# Mutating a minibinder against GreA

The target is transcription elongation factor GreA.

Target sequence: MSRGFVKEDDQEEAPIIPPRAALPAGETNYVTPNGLKELKNEEEALIEERANLDKQNDTERRRAQAVIDGKLKLLRERISTARLLKPEDQPADEVRFGALVELLQNGNKQEFQIVGVDEANVKKQKIAFVAPIAKAVTGKKVGDKVDFKLGEEIRKLEILKITY

Starting minibinder: SPYSAVEQYYMFVRPDVDEELQRLIVEALSLVDNGKVEEGKAKMREIMEKYKDSPEKMGALRYVVGRLYEYFGDVKFQ

Here is the predicted structure of the unmutated complex.
Amino acid sequence: MSRGFVKEDDQEEAPIIPPRAALPAGETNYVTPNGLKELKNEEEALIEERANLDKQNDTERRRAQAVIDGKLKLLRERISTARLLKPEDQPADEVRFGALVELLQNGNKQEFQIVGVDEANVKKQKIAFVAPIAKAVTGKKVGDKVDFKLGEEIRKLEILKITY
Amino acid sequence: SPYSAVEQYYMFVRPDVDEELQRLIVEALSLVDNGKVEEGKAKMREIMEKYKDSPEKMGALRYVVGRLYEYFGDVKFQ
Repeated sequence: MSRGFVKEDDQEEAPIIPPRAALPAGETNYVTPNGLKELKNEEEALIEERANLDKQNDTERRRAQAVIDGKLKLLRERISTARLLKPEDQPADEVRFGALVELLQNGNKQEFQIVGVDEANVKKQKIAFVAPIAKAVTGKKVGDKVDFKLGEEIRKLEILKITY
Repeated sequence: SPYSAVEQYYMFVRPDVDEELQRLIVEALSLVDNGKVEEGKAKMREIMEKYKDSPEKMGALRYVVGRLYEYFGDVKFQ
């Protein structure tokens, strides 16, 4: 009866599973080719992590497995609902999902790619298609100007270049 | 990042929340933009405590924290 073998209390506690990037209700889970690859790579990494758990305590091993299994459940829902949109299938002359957009914002050049919620990363200049600025530029063409409200301020955006 | 925390919120993150919660979030981010990072984190924890019994608003707060991880990544959820 080691104190390390935990009874009913520990077995009843569910592990906390970090949530994935939110996808608003009713939105399609669009993914880029890179986004889909990243989801599948994440699945492989989680499966490998699960297989390589090295715990002497059965309770610790089962808890670690439950965390990984929870992450896999959320991830597999994203993979199973993923809708791939390829760049060659997009209109070349307007901003749509997957576009690399170069724009002016108050005279400063900025660049980002419109991607799925799981691929989004501001530091990599990848913006979720549901983000306010992505919505504001979607459907625009080179030379179009857009007013973007930022709190009480309105910033002028101008589309300079669209690449797929 | 060429964007302030407040800019990142409005441009890339901003969930659909009421004006009071949005104001509180922007106050926390303004503290970060003014170099008061620990005060901004403390403010975010206060906001989370205020709304701890609202699953909808806690969901929005978790989303903001997760998207602005460089500023709030060590803020714990209750």

All structures here, and every verdict on whether a mutation strengthens, weakens or maintains binding, are computed rather than measured.

## Helix 1 beside GreA's L150

What does Y10R do to the starting design? The binder's Y10 sits in helix 1 and rests against GreA's L150 and G151. Predicted binding is essentially unchanged, so the starting sequence remains the working design. R10 touches the same residues, suggesting that arginine's long hydrocarbon stem can stand in for the ring. Nearby, the binder's E7 stops packing against GreA's R155.

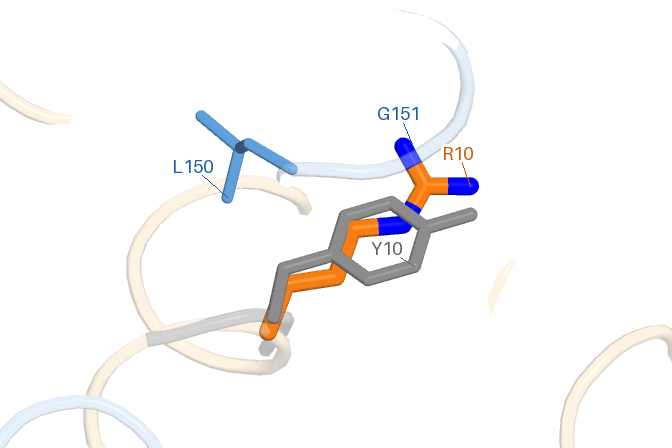
Y10R beside GreA's L150 and G151, with the old side chain in gray, the new one in orange and target residues in blue. Each close-up shows one of several predicted models, with close polar atoms joined by dashes; the text goes by what most predictions agree on, which may be fewer bonds.

## Helix 4 and the target's backbone

What happens when R62A and R67Q are made together? Both lie in helix 4, where R62 has no lasting contact with the target and R67 hydrogen-bonds to the backbone of GreA's V117 and A120. Predicted binding is improved, and this mutant becomes the working design.

A62 now meets GreA's P19, while Q67 nestles against the target's A120 and V122 and hydrogen-bonds to their backbone. Alanine may suit the nonpolar proline ring, and glutamine can both donate and accept hydrogen bonds, but neither mutation can be credited separately.

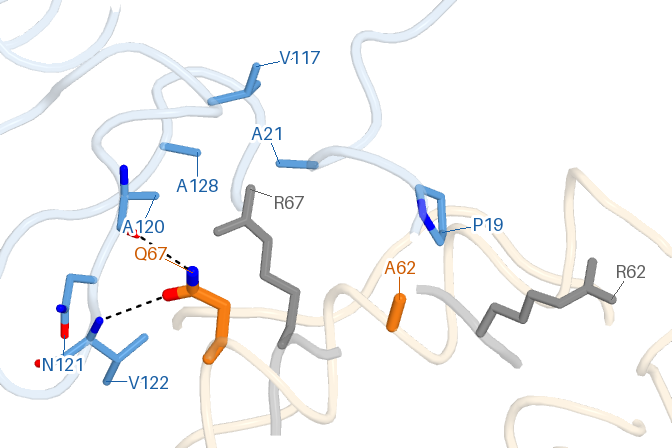
R62A and R67Q with GreA's P19, A21, V117, A120, N121, V122 and A128.

How does a shorter polar side chain fare, with Q67S? It replaces the glutamine that bonds to the backbone of GreA's A120 and V122. The mutation is predicted to diminish binding, so Q67 stays. S67 finds no steady partner, and the binder's E7 and M11 lose their packing against GreA's L150 and F148, respectively. Serine can form hydrogen bonds, but is probably too short to make them here.

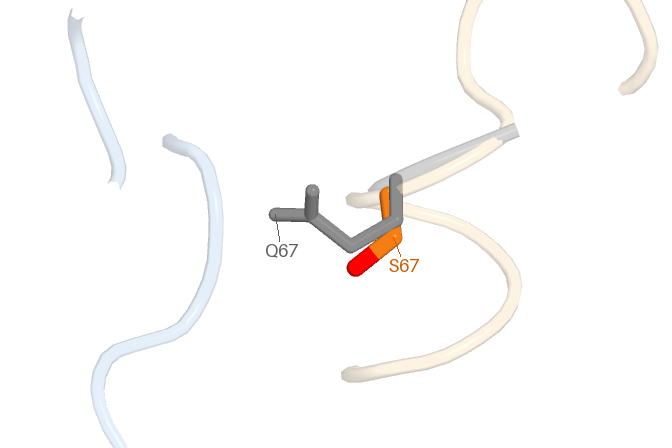
Q67S, with the old binder laid onto the new pose and no target residue near enough to draw.

What about adding a side chain next door, with G66R? The binder's G66 makes no consistent contact with GreA. This mutation is predicted to boost binding and joins the working design. R66 reaches the backbone of the target's D118, and the binder's Q67 gains a hydrogen bond to the backbone of GreA's N121. Arginine's length and hydrogen-bond donors likely let it engage backbone that was out of reach.

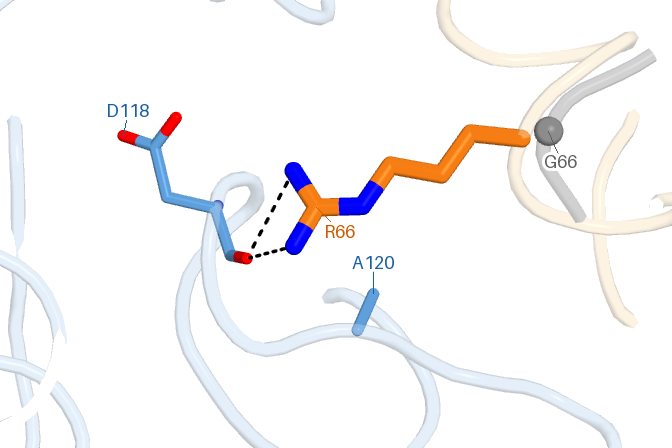
G66R alongside GreA's D118 and A120.

What comes of pairing Y10F with R66M? The binder's Y10 lies against GreA's L150 and G151, while R66 bonds to the backbone of the target's D118. Predicted binding is sharply reduced, and neither mutation is kept. The mutant cannot be placed on the target with confidence, so its contacts are unknown. Losing arginine's hydrogen bonding is a plausible cause, though the missing tyrosine hydroxyl could also matter.

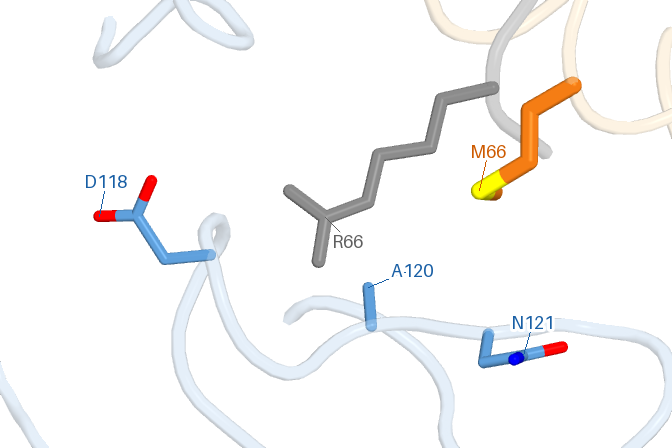
R66M near GreA's D118, A120 and N121, with the mutant laid onto the earlier design's pose.

How does the interface respond to Q67M? By now the binder's Q67 hydrogen-bonds to the backbone of GreA's A120, N121 and V122, and also packs against A120 and V122. The result is a large reduction in predicted binding, and the working design keeps its glutamine. M67 holds no stable contact with the target. Methionine has comparable length but no amide, so together with the serine result this suggests that the position needs both reach and hydrogen bonding.

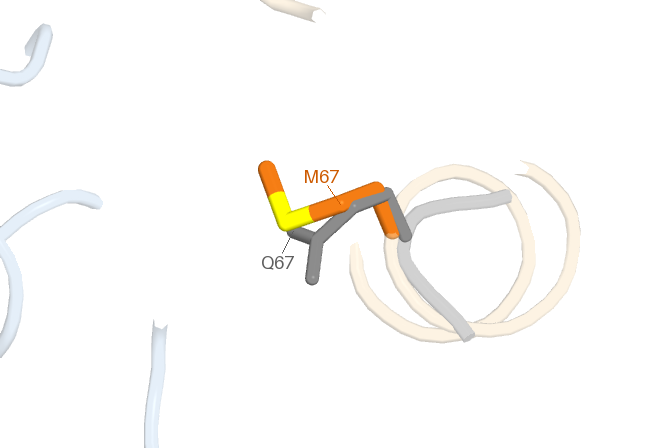
Q67M, with the old binder superposed on the new pose and no GreA residue within drawing range.

## Aromatic side chains against GreA's loops

What does Y10R do now that helix 4 has changed? The binder's Y10 still leans on GreA's L150 and G151. This time predicted binding is improved, and R10 is carried forward. The arginine touches the same residues as the tyrosine, so the contacts do not explain the gain. A mutation that makes no difference in one sequence can evidently matter in another.

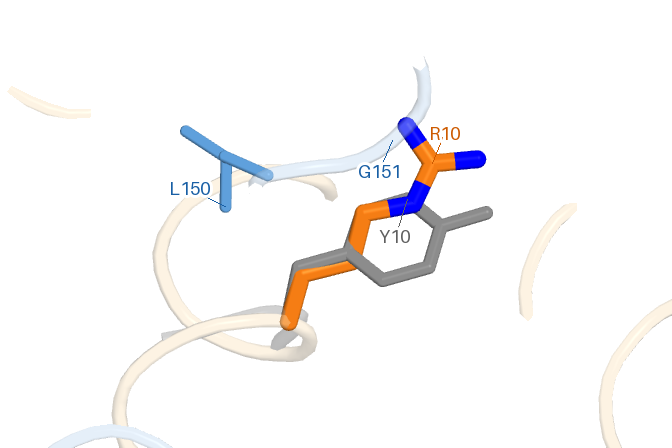
Y10R in the updated binder, next to GreA's L150 and G151.

What follows from trading a ring for a branched side chain, with F77I? F77 lies in a loop near the binder's C-terminus and touches GreA's P19. Predicted binding stays about level, and the working design retains F77. I77 also meets P19, so either hydrophobic side chain seems adequate. The binder's M58 loses contact with that proline and its G59 loses a backbone hydrogen bond to GreA's A22, with no evident net cost.

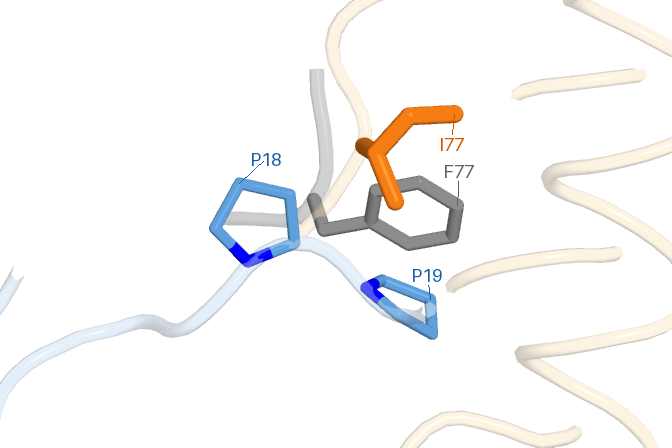
F77I beside GreA's P18 and P19.

And what of Y63M, back in helix 4? In the working design, Y63 sits against GreA's A21 and A120. The swap improves predicted binding and is adopted.

M63 keeps the contact with A21 and exchanges A120 for the target's A22. Other packing appears too: the binder's Y3 with GreA's Q105, its Q8 with GreA's V122, and its A62 with GreA's R20. Meanwhile, Q67 gives up its hydrogen bonds to the target's A120 and N121. A slimmer, more flexible side chain may let the whole binder settle differently, gaining more than it loses.

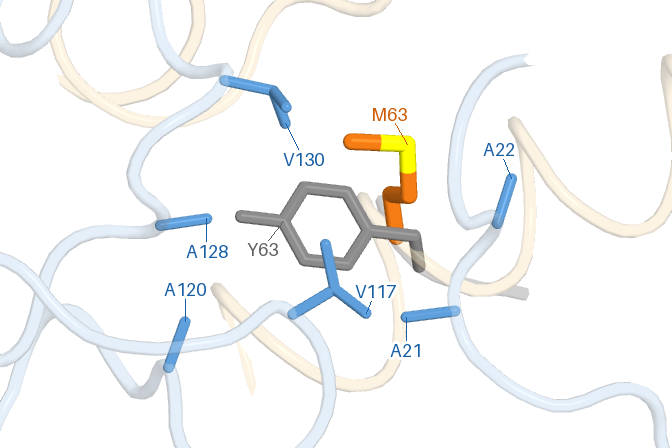
Y63M among GreA's A21, A22, V117, A120, A128 and V130.

## The ends of helix 1 and the face of helix 4

What is the effect of introducing tryptophans with V13W and R66W? V13, in helix 1, only grazes GreA's V122, A131 and P132. R66 has changed partners, and now bonds to the backbone of the target's P19 while lying along R20. Predicted binding falls steeply, so the working design stands.

W13 merely brushes GreA's V122, W66 has no regular partner, and the backbone bond between the binder's G59 and GreA's A22 disappears. Lost hydrogen bonding at position 66 or excess bulk at position 13 could be responsible, and this mutant cannot separate them.

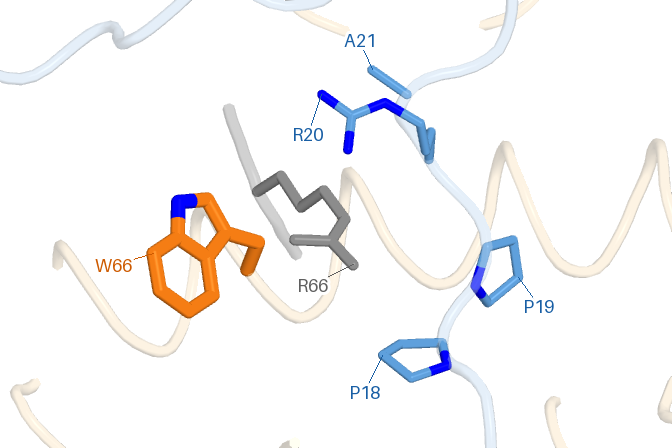
R66W with GreA's P18, P19, R20 and A21.

How do Y3L and R14P behave together? They fall in the loops flanking helix 1. Y3 packs against and hydrogen-bonds to GreA's Q105 and Q110, and R14 rests on the target's P132. The pair is predicted to diminish binding greatly and is set aside.

L3 makes only glancing contact with GreA's Q105, Q110 and R155, while P14 meets the target's V130 and A131. The binder's R66 also swings from GreA's P19 and R20 back to D118. Proline's rigid backbone might shift the binder's seating, although this pair alone cannot assign the loss.

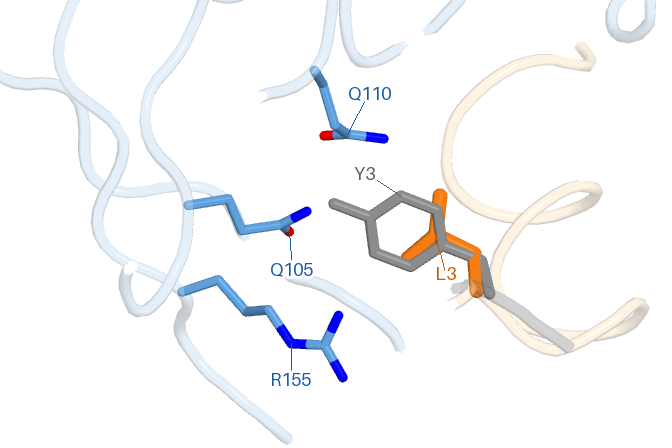
Y3L near GreA's Q105, Q110 and R155.

What does an acidic side chain bring, with G59D? In helix 4, G59 forms a backbone-to-backbone hydrogen bond with GreA's A22. Predicted binding is reduced, and glycine stays. D59 touches A22 but no longer makes that bond, and the binder's A62 parts from GreA's R20. The absence of a side chain probably lets the backbones approach closely here.

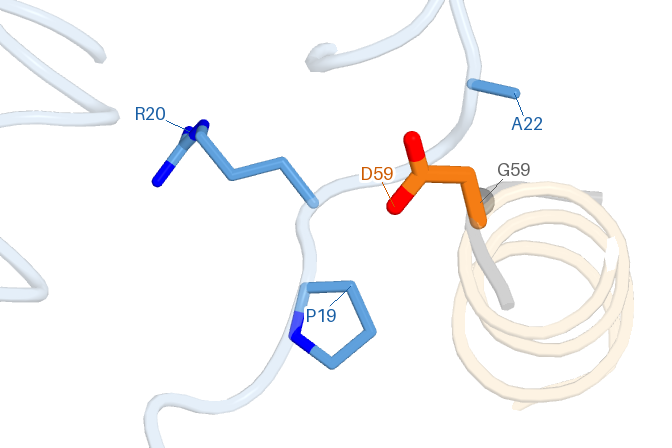
G59D beside GreA's P19, R20 and A22.

What does Y3L do by itself? Again it removes the tyrosine that packs and hydrogen-bonds with GreA's Q105 and Q110. Predicted binding is roughly unchanged, and Y3 remains in the working design. L3 only skims the target's Q105, Q110 and R155, so the tyrosine's hydrogen bonds appear dispensable. That points to R14P, alone or in combination with Y3L, as the source of the earlier pair's loss.

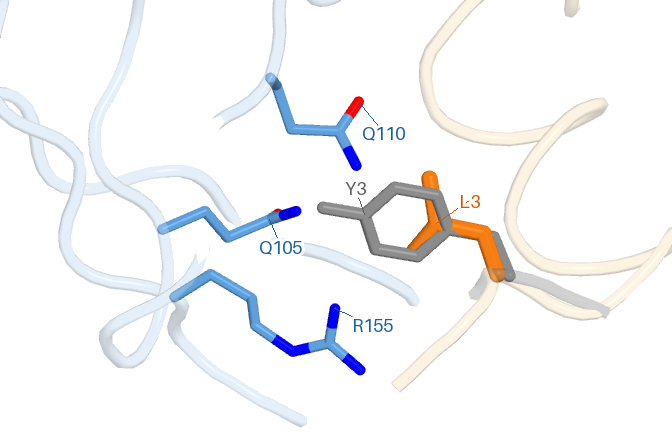
Y3L as a single mutation, with GreA's Q105, Q110 and R155.

## Helix 1 around GreA's V122

How does a longer side chain fare, with V13M? The binder's V13 is in only faint contact with GreA's V122, A131 and P132. Predicted binding is strongly reduced, and valine is retained.

M13 just grazes the target's A131 and P132. Although the binder's Q67 gains packing against GreA's V122, its Y3, Q8 and A62 lose theirs against the target's Q105, V122 and R20, respectively. Extra bulk here may disturb how the binder sits, which would also fit the mutant containing V13W.

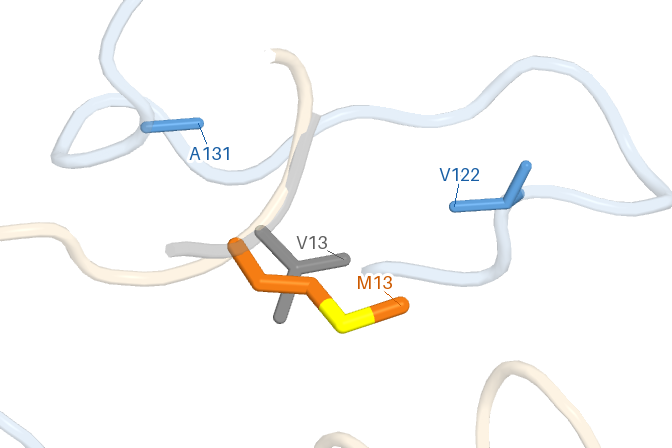
V13M next to GreA's V122 and A131.

What happens when a polar residue turns hydrophobic, with Q8I? Q8, in helix 1, lies against GreA's V122. The mutation is predicted to diminish binding substantially, so Q8 is kept.

I8 still touches V122, and the binder's Q67 and Y71 gain contacts in that region. However, its Y3 loses a hydrogen bond to GreA's Q105 and packing against Q105 and Q110. Since Y3L is tolerated, those losses hardly explain so large a drop. The branched isoleucine may alter the fit of helix 1, but the cause is uncertain.

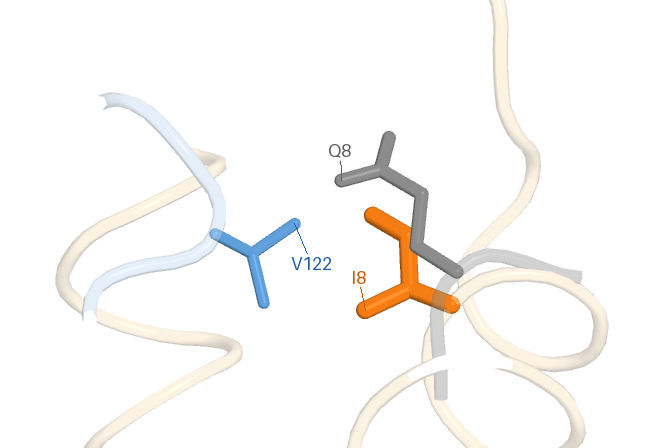
Q8I against GreA's V122.

## The whole interface

The best design overall carries Y10R, R62A, Y63M, G66R and R67Q, and its predicted binding is greatly improved over the start, with a confidently modelled interface.

Its sequence: SPYSAVEQYRMFVRPDVDEELQRLIVEALSLVDNGKVEEGKAKMREIMEKYKDSPEKMGALAMVVRQLYEYFGDVKFQ

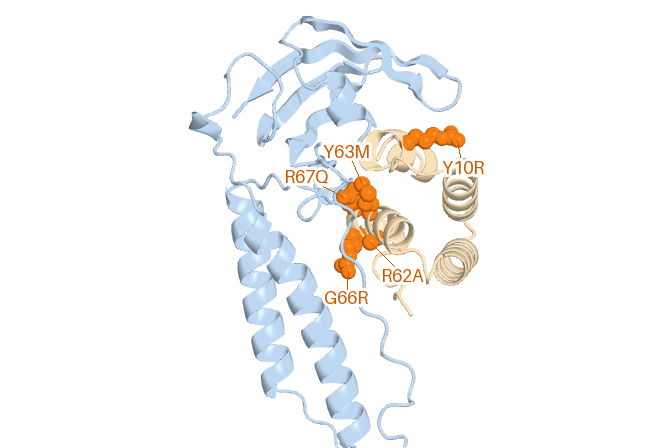
The whole complex, with GreA in pale blue, the binder in pale orange and side chains that differ from the start as orange spheres.

The predictions favor a binder that combines nonpolar packing with hydrogen bonds to the backbone of GreA's loops. In helix 1, M11 covers the target's F148 and L150, while F12 meets its V122, I127 and I133. The binder's E7 and E70 form salt bridges with GreA's R155 and K123. These binder positions are never varied here, so their importance rests on the modelled structure alone.

In helix 4, the predictions favor polar side chains long enough to reach the target's backbone: arginine at 66 and glutamine at 67. Facing GreA's P19 to A22, they favor glycine at 59 and flexible methionine at 63, along with alanine at 62, which is tested only together with R67Q. In helix 1, they prefer glutamine at 8, compact valine at 13 and, once helix 4 has changed, arginine at 10. Binder positions 3 and 77 are more forgiving, accepting leucine and isoleucine respectively.

The predictions argue against serine or methionine at 67, aspartate at 59, isoleucine at 8 and added bulk at 13. On the less direct evidence of paired mutations, they also discourage proline at 14 and hydrophobic replacements for the arginine at 66.